User: The target is a bacterial TfoX N-terminal domain-containing protein.

Target sequence: MSRQFADHICDVLSPLGPVTARAMFGGFGIYLDGLMFGLIAWDTLFLKADDGNRAMFEDAGAARFKPWEDRPMTMPYWEVPADVLEDGAQLCAWGRAAFDAALRTRKPKSKRTGKGRR

Starting nanobody, numbered sequentially: QVQLQESGGGLVQAGGSLRLSCAASGTIDNFIAMGWYRQAPGKEREFVATIYWNGGTDYADSVKGRFTISRDNAKNTVYLQMNSLKPEDTAVYYCAVLLPARGRGEYDKEYWGQGTQVTVSS

In silico complex, binder last:
């Protein structure tokens, strides 16, 4: 049963904010501010990646989800290594990078509160 | 915008088989997960089966060994082969897909079909 693992991950990631887990597709999605940045499947944590944080996974030797299709153009979630999972500070750093990756692909971060020079 | 259309439901005798199909109306270049849920009258919707983008699968304990999820890459279609059906499998079956955000202010988002009825008579 994965709920206990999901709750643990949310607890460890709590320095990022009110991180929650939502059951989906036989596992869990990991959310902050309504934005999914993590996935738990087979009691394994995967975190969102893009060009901005992909190197930390590659440097750690983390296994990707193996491509089943001939050309997965984007592999949005990568497995978190066991040594990162066991280190709360590292997991938070990886979690923050994953959340930042999700933000980069979701929506513009611009705000127009009357300060625009145009 | 993705629309999902289930088909293949119907009435079948206990012990029989059905194959459900779920076709997407749009092109799905990538997906995080595709799968099936079901809802019997008076019960909450429950997970049945999923296939992930890496080809890995998962199943609810109640259907393991009897149901098989598969995918046709060319048609963006997912299938649920249901064997050894029991009256307890009677439900509306829903297809669902979780798609990644496409970098246009979108979220990773779930899409759902309208459902197809499966009725297993004893």
């Amino acid at each position: 049963m994965s709920r206990q693992f999901a709750d643990h991950i949310c607890d460890v990631l709590s320095p990022l904010g009110p991180v929650t887990a939502r059951a989906m597709f036989g596992g869990f999605g990991i959310y902050l501010d309504g934005l999914m940045f993590g996935l738990i499947a087979w009691d394994t944590l995967f975190l969102k990646a893009d060009d901005g944080n992909r190197a930390m996974f590659e440097d750690a030797g983390a296994a990707r989800f193996k491509p089943w299709e001939d050309r997965p153009m984007t592999m949005p979630y990568w497995e978190v290594p066991a040594d990162v999972l066991e280190d709360g500070a590292q997991l938070c750093a990886w979690g923050r990078a994953a959340f930042d990756a999700a933000l980069r692909t979701r929506k513009p971060k611009s705000k127009r509160t009357g300060k625009g020079r145009r | 915008q993705v629309q999902l259309q289930e088909s293949g439901g119907g009435l079948v005798q206990a012990g029989g088989s059905l194959r459900l199909s779920c076709a997407a109306s749009g092109t799905i270049d990538n997906f995080i997960a595709m799968g099936w849920y079901r809802q019997a009258p008076g019960k909450e919707r429950e997970f049945v089966a999923t296939i992930y983008w890496n080809g890995g699968t998962d199943y609810a304990d109640s259907v393991k060994g009897r149901f098989t999820i598969s995918r046709d890459n060319a048609k963006n279609t997912v299938y649920l082969q249901m064997n050894s059906l029991k009256p307890e499998d009677t439900a509306v079956y829903y297809c669902a897909v979780l798609l990644p955000a496409r970098g246009r202010g979108e979220y990773d988002k779930e899409y759902w079909g309208q459902g197809t009825q499966v009725t297993v008579s004893s």

Model: All structures and outcomes here are computed predictions, not measurements, and real binding may differ.

User: What does the first trial, binder alanine 96 to tyrosine, do?

Model: It is expected to hurt badly. Ala96, in CDR3, rests against the target's Phe25, and with tyrosine the binder cannot be placed reliably. There is probably no room for another ring.

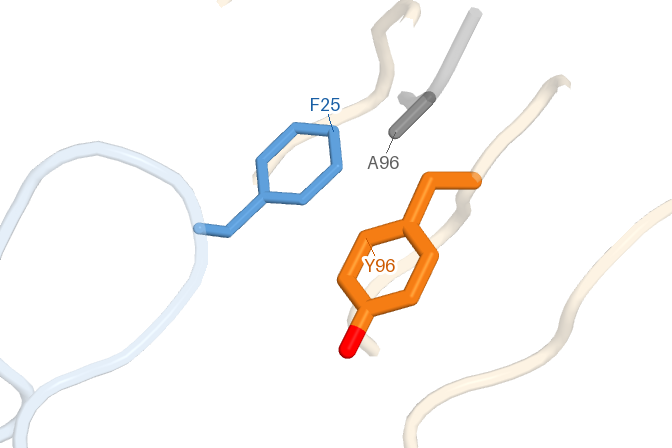
Alanine 96 to tyrosine beside target Phe25, with the old side chain gray, the new one orange and the target blue. In every panel, a dashed line is a polar contact in that particular model; some don't hold up in repeat predictions, and the text doesn't count them.

User: What about threonine 50 to serine, tyrosine 52 to valine and leucine 98 to tyrosine?

Model: Together they are expected to reduce affinity sharply. All three original residues meet target Phe25, with Tyr52 hydrogen bonding to its backbone, which a valine side chain cannot do. No dependable complex emerges to show which mutation matters most.

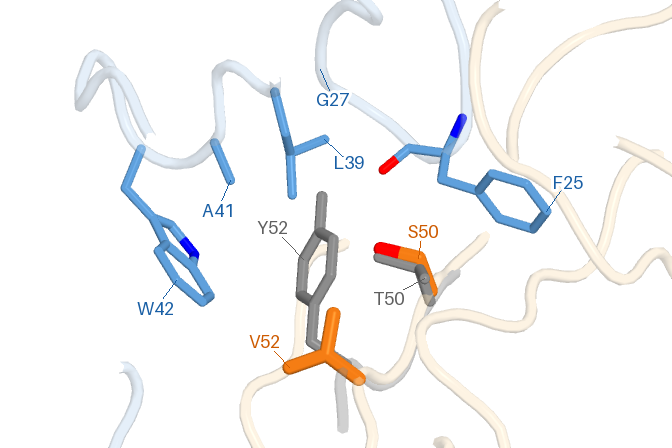
Tyrosine 52 to valine and threonine 50 to serine, with target Phe25, Ala41 and Trp42.

User: And tyrosine 107 to phenylalanine?

Model: This is expected to hurt greatly. Removing one hydroxyl from CDR3 leaves the binding mode uncertain. Tyr107 has no consistent target contact in the starting design, so the contacts don't explain it.

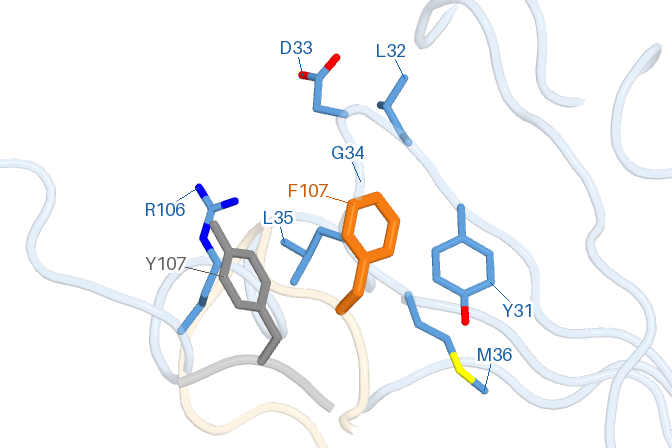
Tyrosine 107 to phenylalanine, with target Leu35 and Arg106.

User: How does alanine 101 to serine fare?

Model: It is expected to reduce affinity substantially. Ala101 in CDR3 lies against target Thr105, while the serine variant has no trustworthy placement. A hydroxyl may be poorly accommodated where the methyl sits.

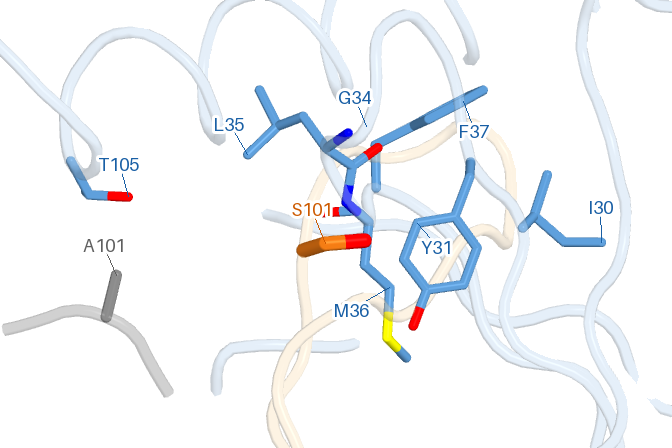
Alanine 101 to serine, with target Met36 and Thr105.

User: What of glycine 56 to arginine, aspartate 58 to tyrosine and aspartate 108 to glutamate?

Model: These are expected to help, and all three carry forward. In CDR2, Arg56 lies against target Trp42, which glycine only grazes. Tyr58 replaces aspartate's faint contacts with packing against target Met1 and Gly26 and a hydrogen bond to the Met1 backbone. In CDR3, Glu108 keeps the salt bridge to target Lys48 and hydrogen bond to Tyr77, while its longer chain adds packing against Met36 and Tyr77. Any of these could contribute.

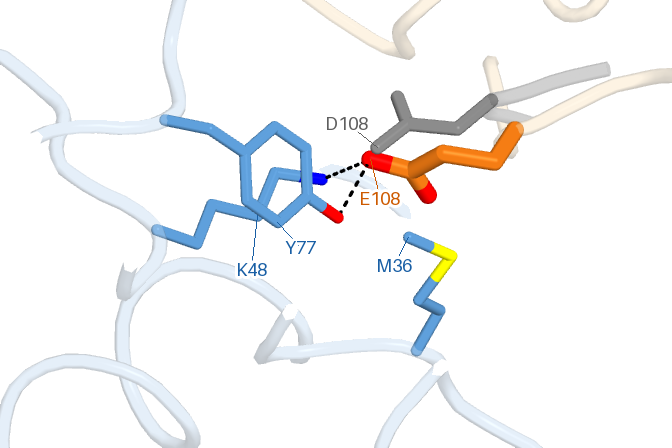
Aspartate 108 to glutamate, with target Met36, Lys48 and Tyr77.

User: From there, what about leucine 98 to alanine, arginine 102 to tryptophan and glutamate 108 to serine?

Model: The combination is expected to hurt severely, and yields no credible complex. Leu98 touches target Phe25 and Arg102 touches target Thr74. Resizing both may spoil the fit, and serine cannot reproduce Glu108's salt bridge.

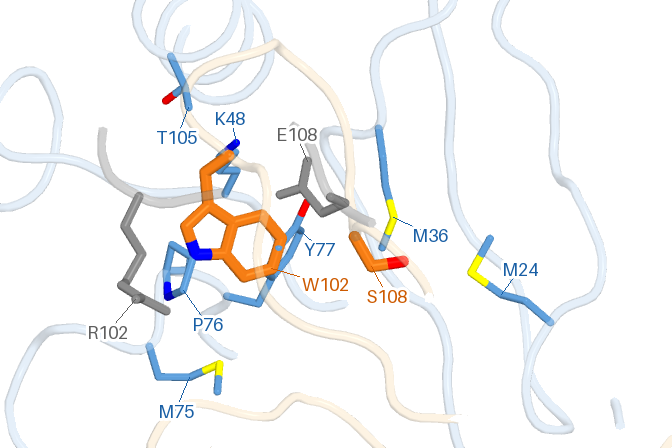
Arginine 102 to tryptophan and glutamate 108 to serine, with target Lys48, Pro76 and Tyr77.

User: What does glycine 35 to serine do?

Model: Predicted affinity is about unchanged, so glycine stays. Ser35 in CDR1 meets target Phe25 more fully, and binder Leu98 gains target Met24, but framework Tyr37 loses its packing against Phe25. The changes may cancel.

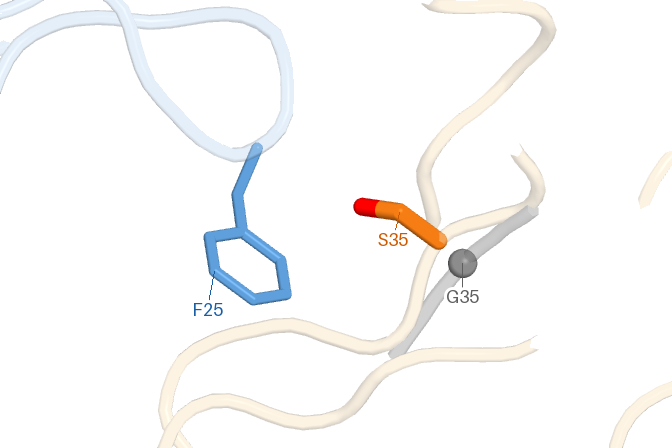
Glycine 35 to serine, with target Phe25.

User: And phenylalanine 31, tyrosine 58 and tyrosine 107, each to lysine?

Model: They are expected to reduce affinity greatly, with no reliable docking. Phe31 only brushes target Met75, but Tyr58 contacts target Met1 and Gly26, and Tyr107 now leans on target Arg106. A lysine near that arginine could be repelled.

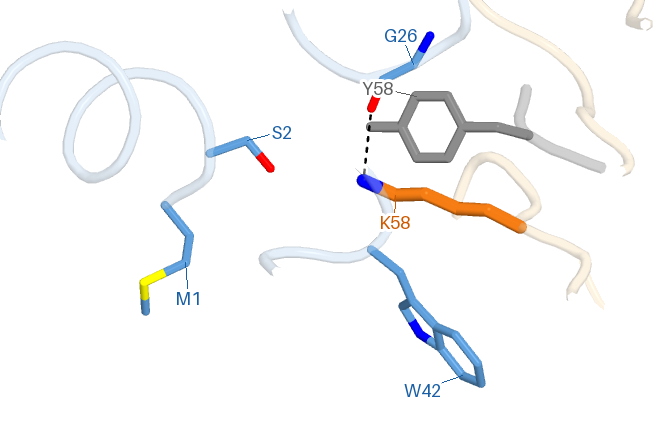
Tyrosine 58 to lysine, with target Met1, Gly26 and Trp42.

User: How about aspartate 29 to alanine with alanine 101 to leucine?

Model: The pair is expected to hurt. Position 29 hardly reaches the target either way. Leu101 presses on target Thr105, which alanine now only skims, but binder Gly105 loses its backbone hydrogen bond with target Lys107. The added bulk may displace CDR3.

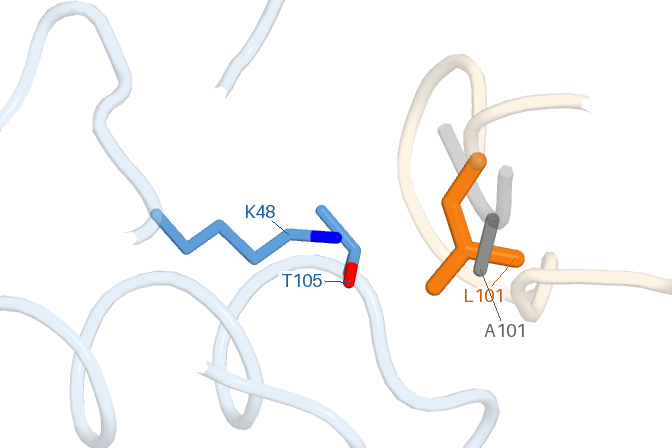
Alanine 101 to leucine, with target Lys48 and Thr105.

User: What happens with phenylalanine 31 to methionine, tyrosine 52 to arginine and tyrosine 58 to phenylalanine?

Model: This trial is expected to hurt badly, leaving the complex unresolved. It removes the Tyr52 ring from target Ala41 and Trp42, along with the Tyr58 hydroxyl that probably bonds to target Met1. Either could matter more than the marginal Phe31.

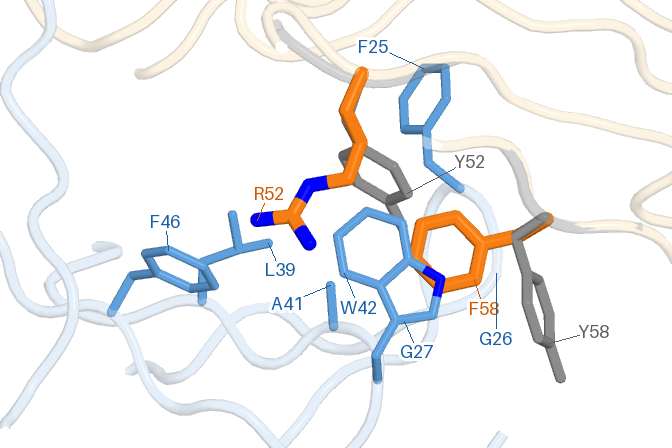
Tyrosine 52 to arginine and tyrosine 58 to phenylalanine, with target Phe25, Gly26 and Trp42.

User: And tyrosine 107 to valine?

Model: Valine is expected to enhance affinity, and joins the best design so far. Both residues rest against target Arg106, so the contacts don't explain the gain. Valine's preference for an extended backbone may suit this stretch of CDR3, which pairs with the target's backbone.

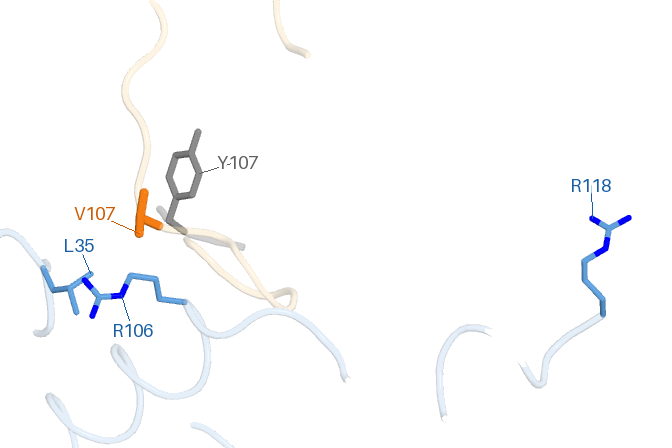
Tyrosine 107 to valine, with target Leu35 and Arg106.

User: What about glutamate 106 to phenylalanine, glutamate 108 to glycine and glutamate 110 to aspartate?

Model: These are expected to reduce affinity steeply, and no convincing arrangement is found. Glu106 pairs with the backbone of target Thr105, and Glu110 touches target Phe25. Glycine at 108 removes the side chain that engages target Met36, Lys48 and Tyr77, a plausible cause, though not isolated here.

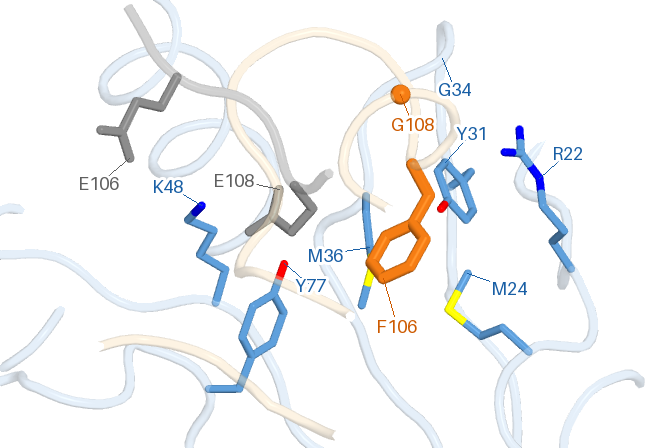
Glutamate 106 to phenylalanine and glutamate 108 to glycine, with target Met36, Lys48 and Tyr77.

User: How do alanine 101 to glycine, glycine 105 to proline and valine 107 to leucine fare?

Model: They are expected to hurt. Leu107 adds a contact with target Leu35, but CDR3 sheds hydrogen bonds to the target: from position 101 to Lys48, 102 to Thr74, 105 to Thr105 and Lys107, and 106 to Thr105. Proline, rigid and lacking an amide hydrogen, may disrupt the pairing.

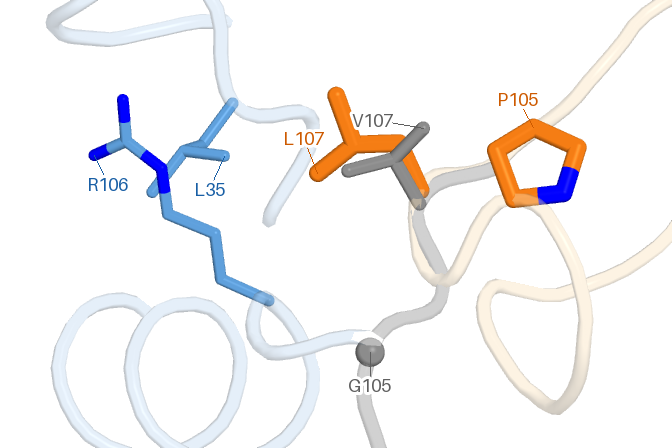
Glycine 105 to proline and valine 107 to leucine, with target Leu35 and Arg106.

User: What does tyrosine 52 to arginine do alone?

Model: It is expected to reduce affinity drastically. Tyr52 bonds to the backbone of target Phe25 and covers Ala41 and Trp42, whereas arginine leaves the binder's position in doubt. A flexible, charged chain seems a poor substitute for the ring.

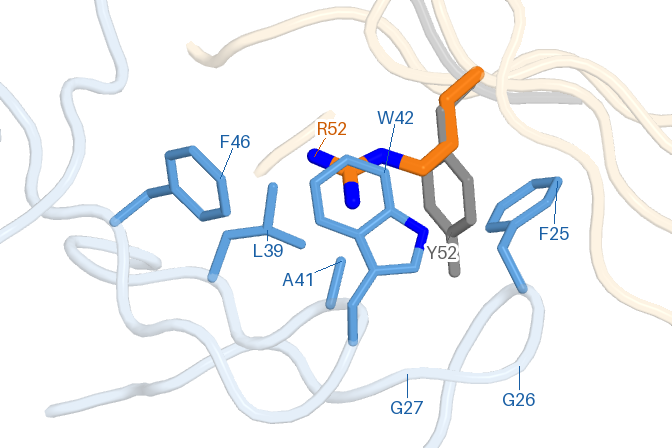
Tyrosine 52 to arginine, with target Phe25, Ala41 and Trp42.

User: And leucine 98 to tyrosine, arginine 102 to alanine and glycine 105 to tyrosine?

Model: That set is expected to hurt heavily, with no dependable structure. Alanine cannot match Arg102's reach to target Thr74 and Pro76. The tyrosines may crowd target Phe25 and the backbone pairing at binder position 105.

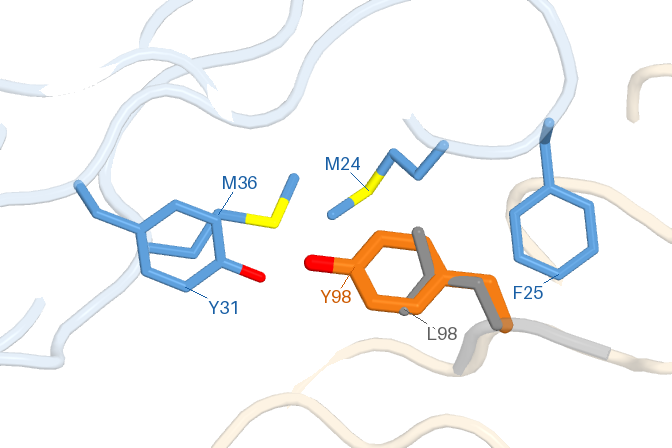
Leucine 98 to tyrosine, with target Met24, Phe25 and Met36.

User: What of asparagine 30 to arginine with arginine 104 to leucine?

Model: The two are expected to reduce affinity. Arg30 in CDR1 firms up a contact with target Thr74, and binder Leu98 gains target Met36. However, Leu104 keeps target Pro108 while losing Lys109, binder Asn54 leaves target Trp42, and binder Ala101 and Arg102 lose hydrogen bonds. The losses apparently outweigh the gains.

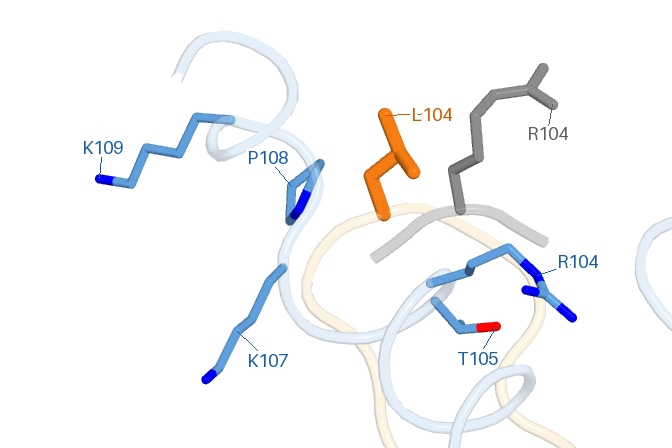
Arginine 104 to leucine, with target Pro108 and Lys109.

User: How about tyrosine 52 to tryptophan with tyrosine 58 to leucine?

Model: This pair is expected to enhance affinity, and both are kept. Trp52 preserves tyrosine's hydrogen bond and packing while spreading onto target Phe25 and Gly27. Tyr58 by now touches only target Gly26, whereas Leu58 also reaches Met1 and Trp42. Binder Thr57 gains a backbone hydrogen bond to Trp42, though Arg102 loses its bond to target Thr74. Fuller nonpolar coverage probably accounts for the joint gain.

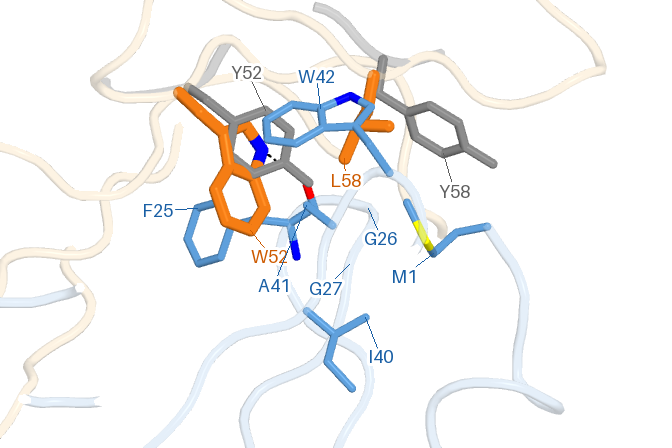
Tyrosine 52 to tryptophan and tyrosine 58 to leucine, with target Met1, Phe25, Gly27 and Trp42.

User: What about arginine 56 to lysine, alanine 101 to glutamine and glutamate 108 to aspartate?

Model: They are expected to hurt greatly. Lys56 and Asp108 retain their predecessors' contacts. Gln101 trades a backbone hydrogen bond to target Lys48 for packing against Thr105, and binder Glu106 loses its backbone bond to that threonine. Crowding at 101 is plausible, though the contacts hardly explain so large a drop.

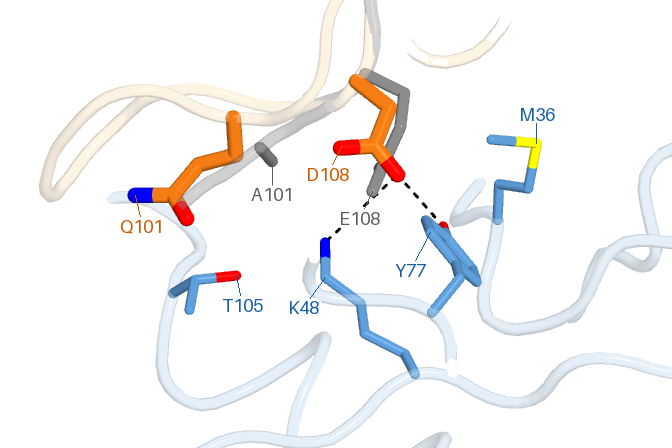
Glutamate 108 to aspartate and alanine 101 to glutamine, with target Lys48, Tyr77 and Thr105.

User: And tryptophan 53 to methionine with glutamate 110 to glycine?

Model: These mutations are expected to reduce affinity. Met53 keeps target Met75 but exchanges Leu39 and Phe46 for Phe65, which binder Asn54 also picks up. Gly110 no longer reaches target Phe25, and binder Thr57 loses its bond to target Trp42. Both smaller residues may leave gaps.

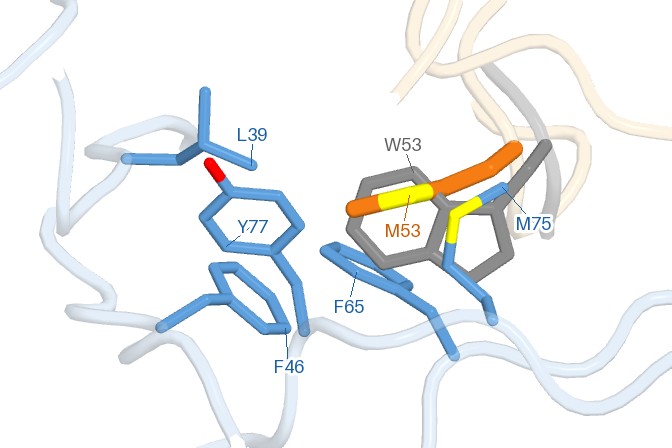
Tryptophan 53 to methionine, with target Leu39, Phe46, Phe65 and Met75.

User: Which design is best overall?

Model: It carries tyrosine 52 to tryptophan, glycine 56 to arginine, aspartate 58 to leucine, tyrosine 107 to valine and aspartate 108 to glutamate. Together they are expected to enhance affinity greatly over the start, and the interface is confidently predicted.

Its sequence is: QVQLQESGGGLVQAGGSLRLSCAASGTIDNFIAMGWYRQAPGKEREFVATIWWNGRTLYADSVKGRFTISRDNAKNTVYLQMNSLKPEDTAVYYCAVLLPARGRGEVEKEYWGQGTQVTVSS

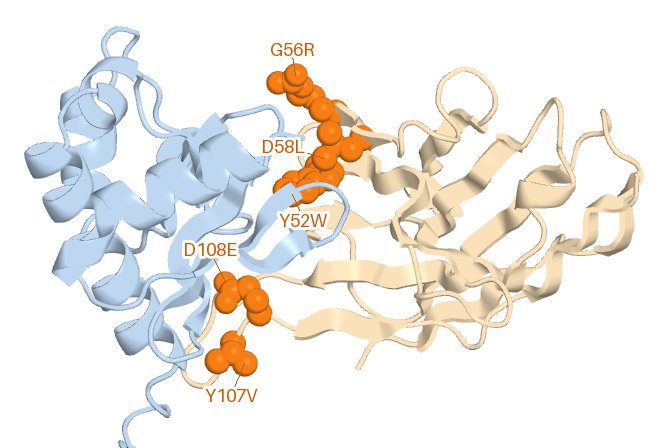
The whole final complex, target pale blue and binder pale orange, with side chains that differ from the start as orange spheres.

User: What does this target want from a binder?

Model: The predictions favor a snug enclosure of target Phe25 by binder Ala33, Tyr37, Phe47, Thr50, Trp52, Ala96, Leu98 and Glu110, with 96 small and 52 an aromatic hydrogen bond donor. Nearby, they favor bulky Trp53 against target Leu39, Phe46 and Met75, and long Arg56 and nonpolar Leu58 around target Trp42.

In CDR3, they favor glutamate at 108 for target Lys48 and Tyr77, valine at 107 against target Arg106, alanine at 101, and Gly105 and Glu106 paired with the target's backbone.

They argue against tyrosine at 96, arginine at 52, serine at 101 and phenylalanine at 107, each very costly alone. Less directly, the combined mutations caution against resizing Leu98, enlarging Ala101, replacing Gly105 or removing the acid at 108.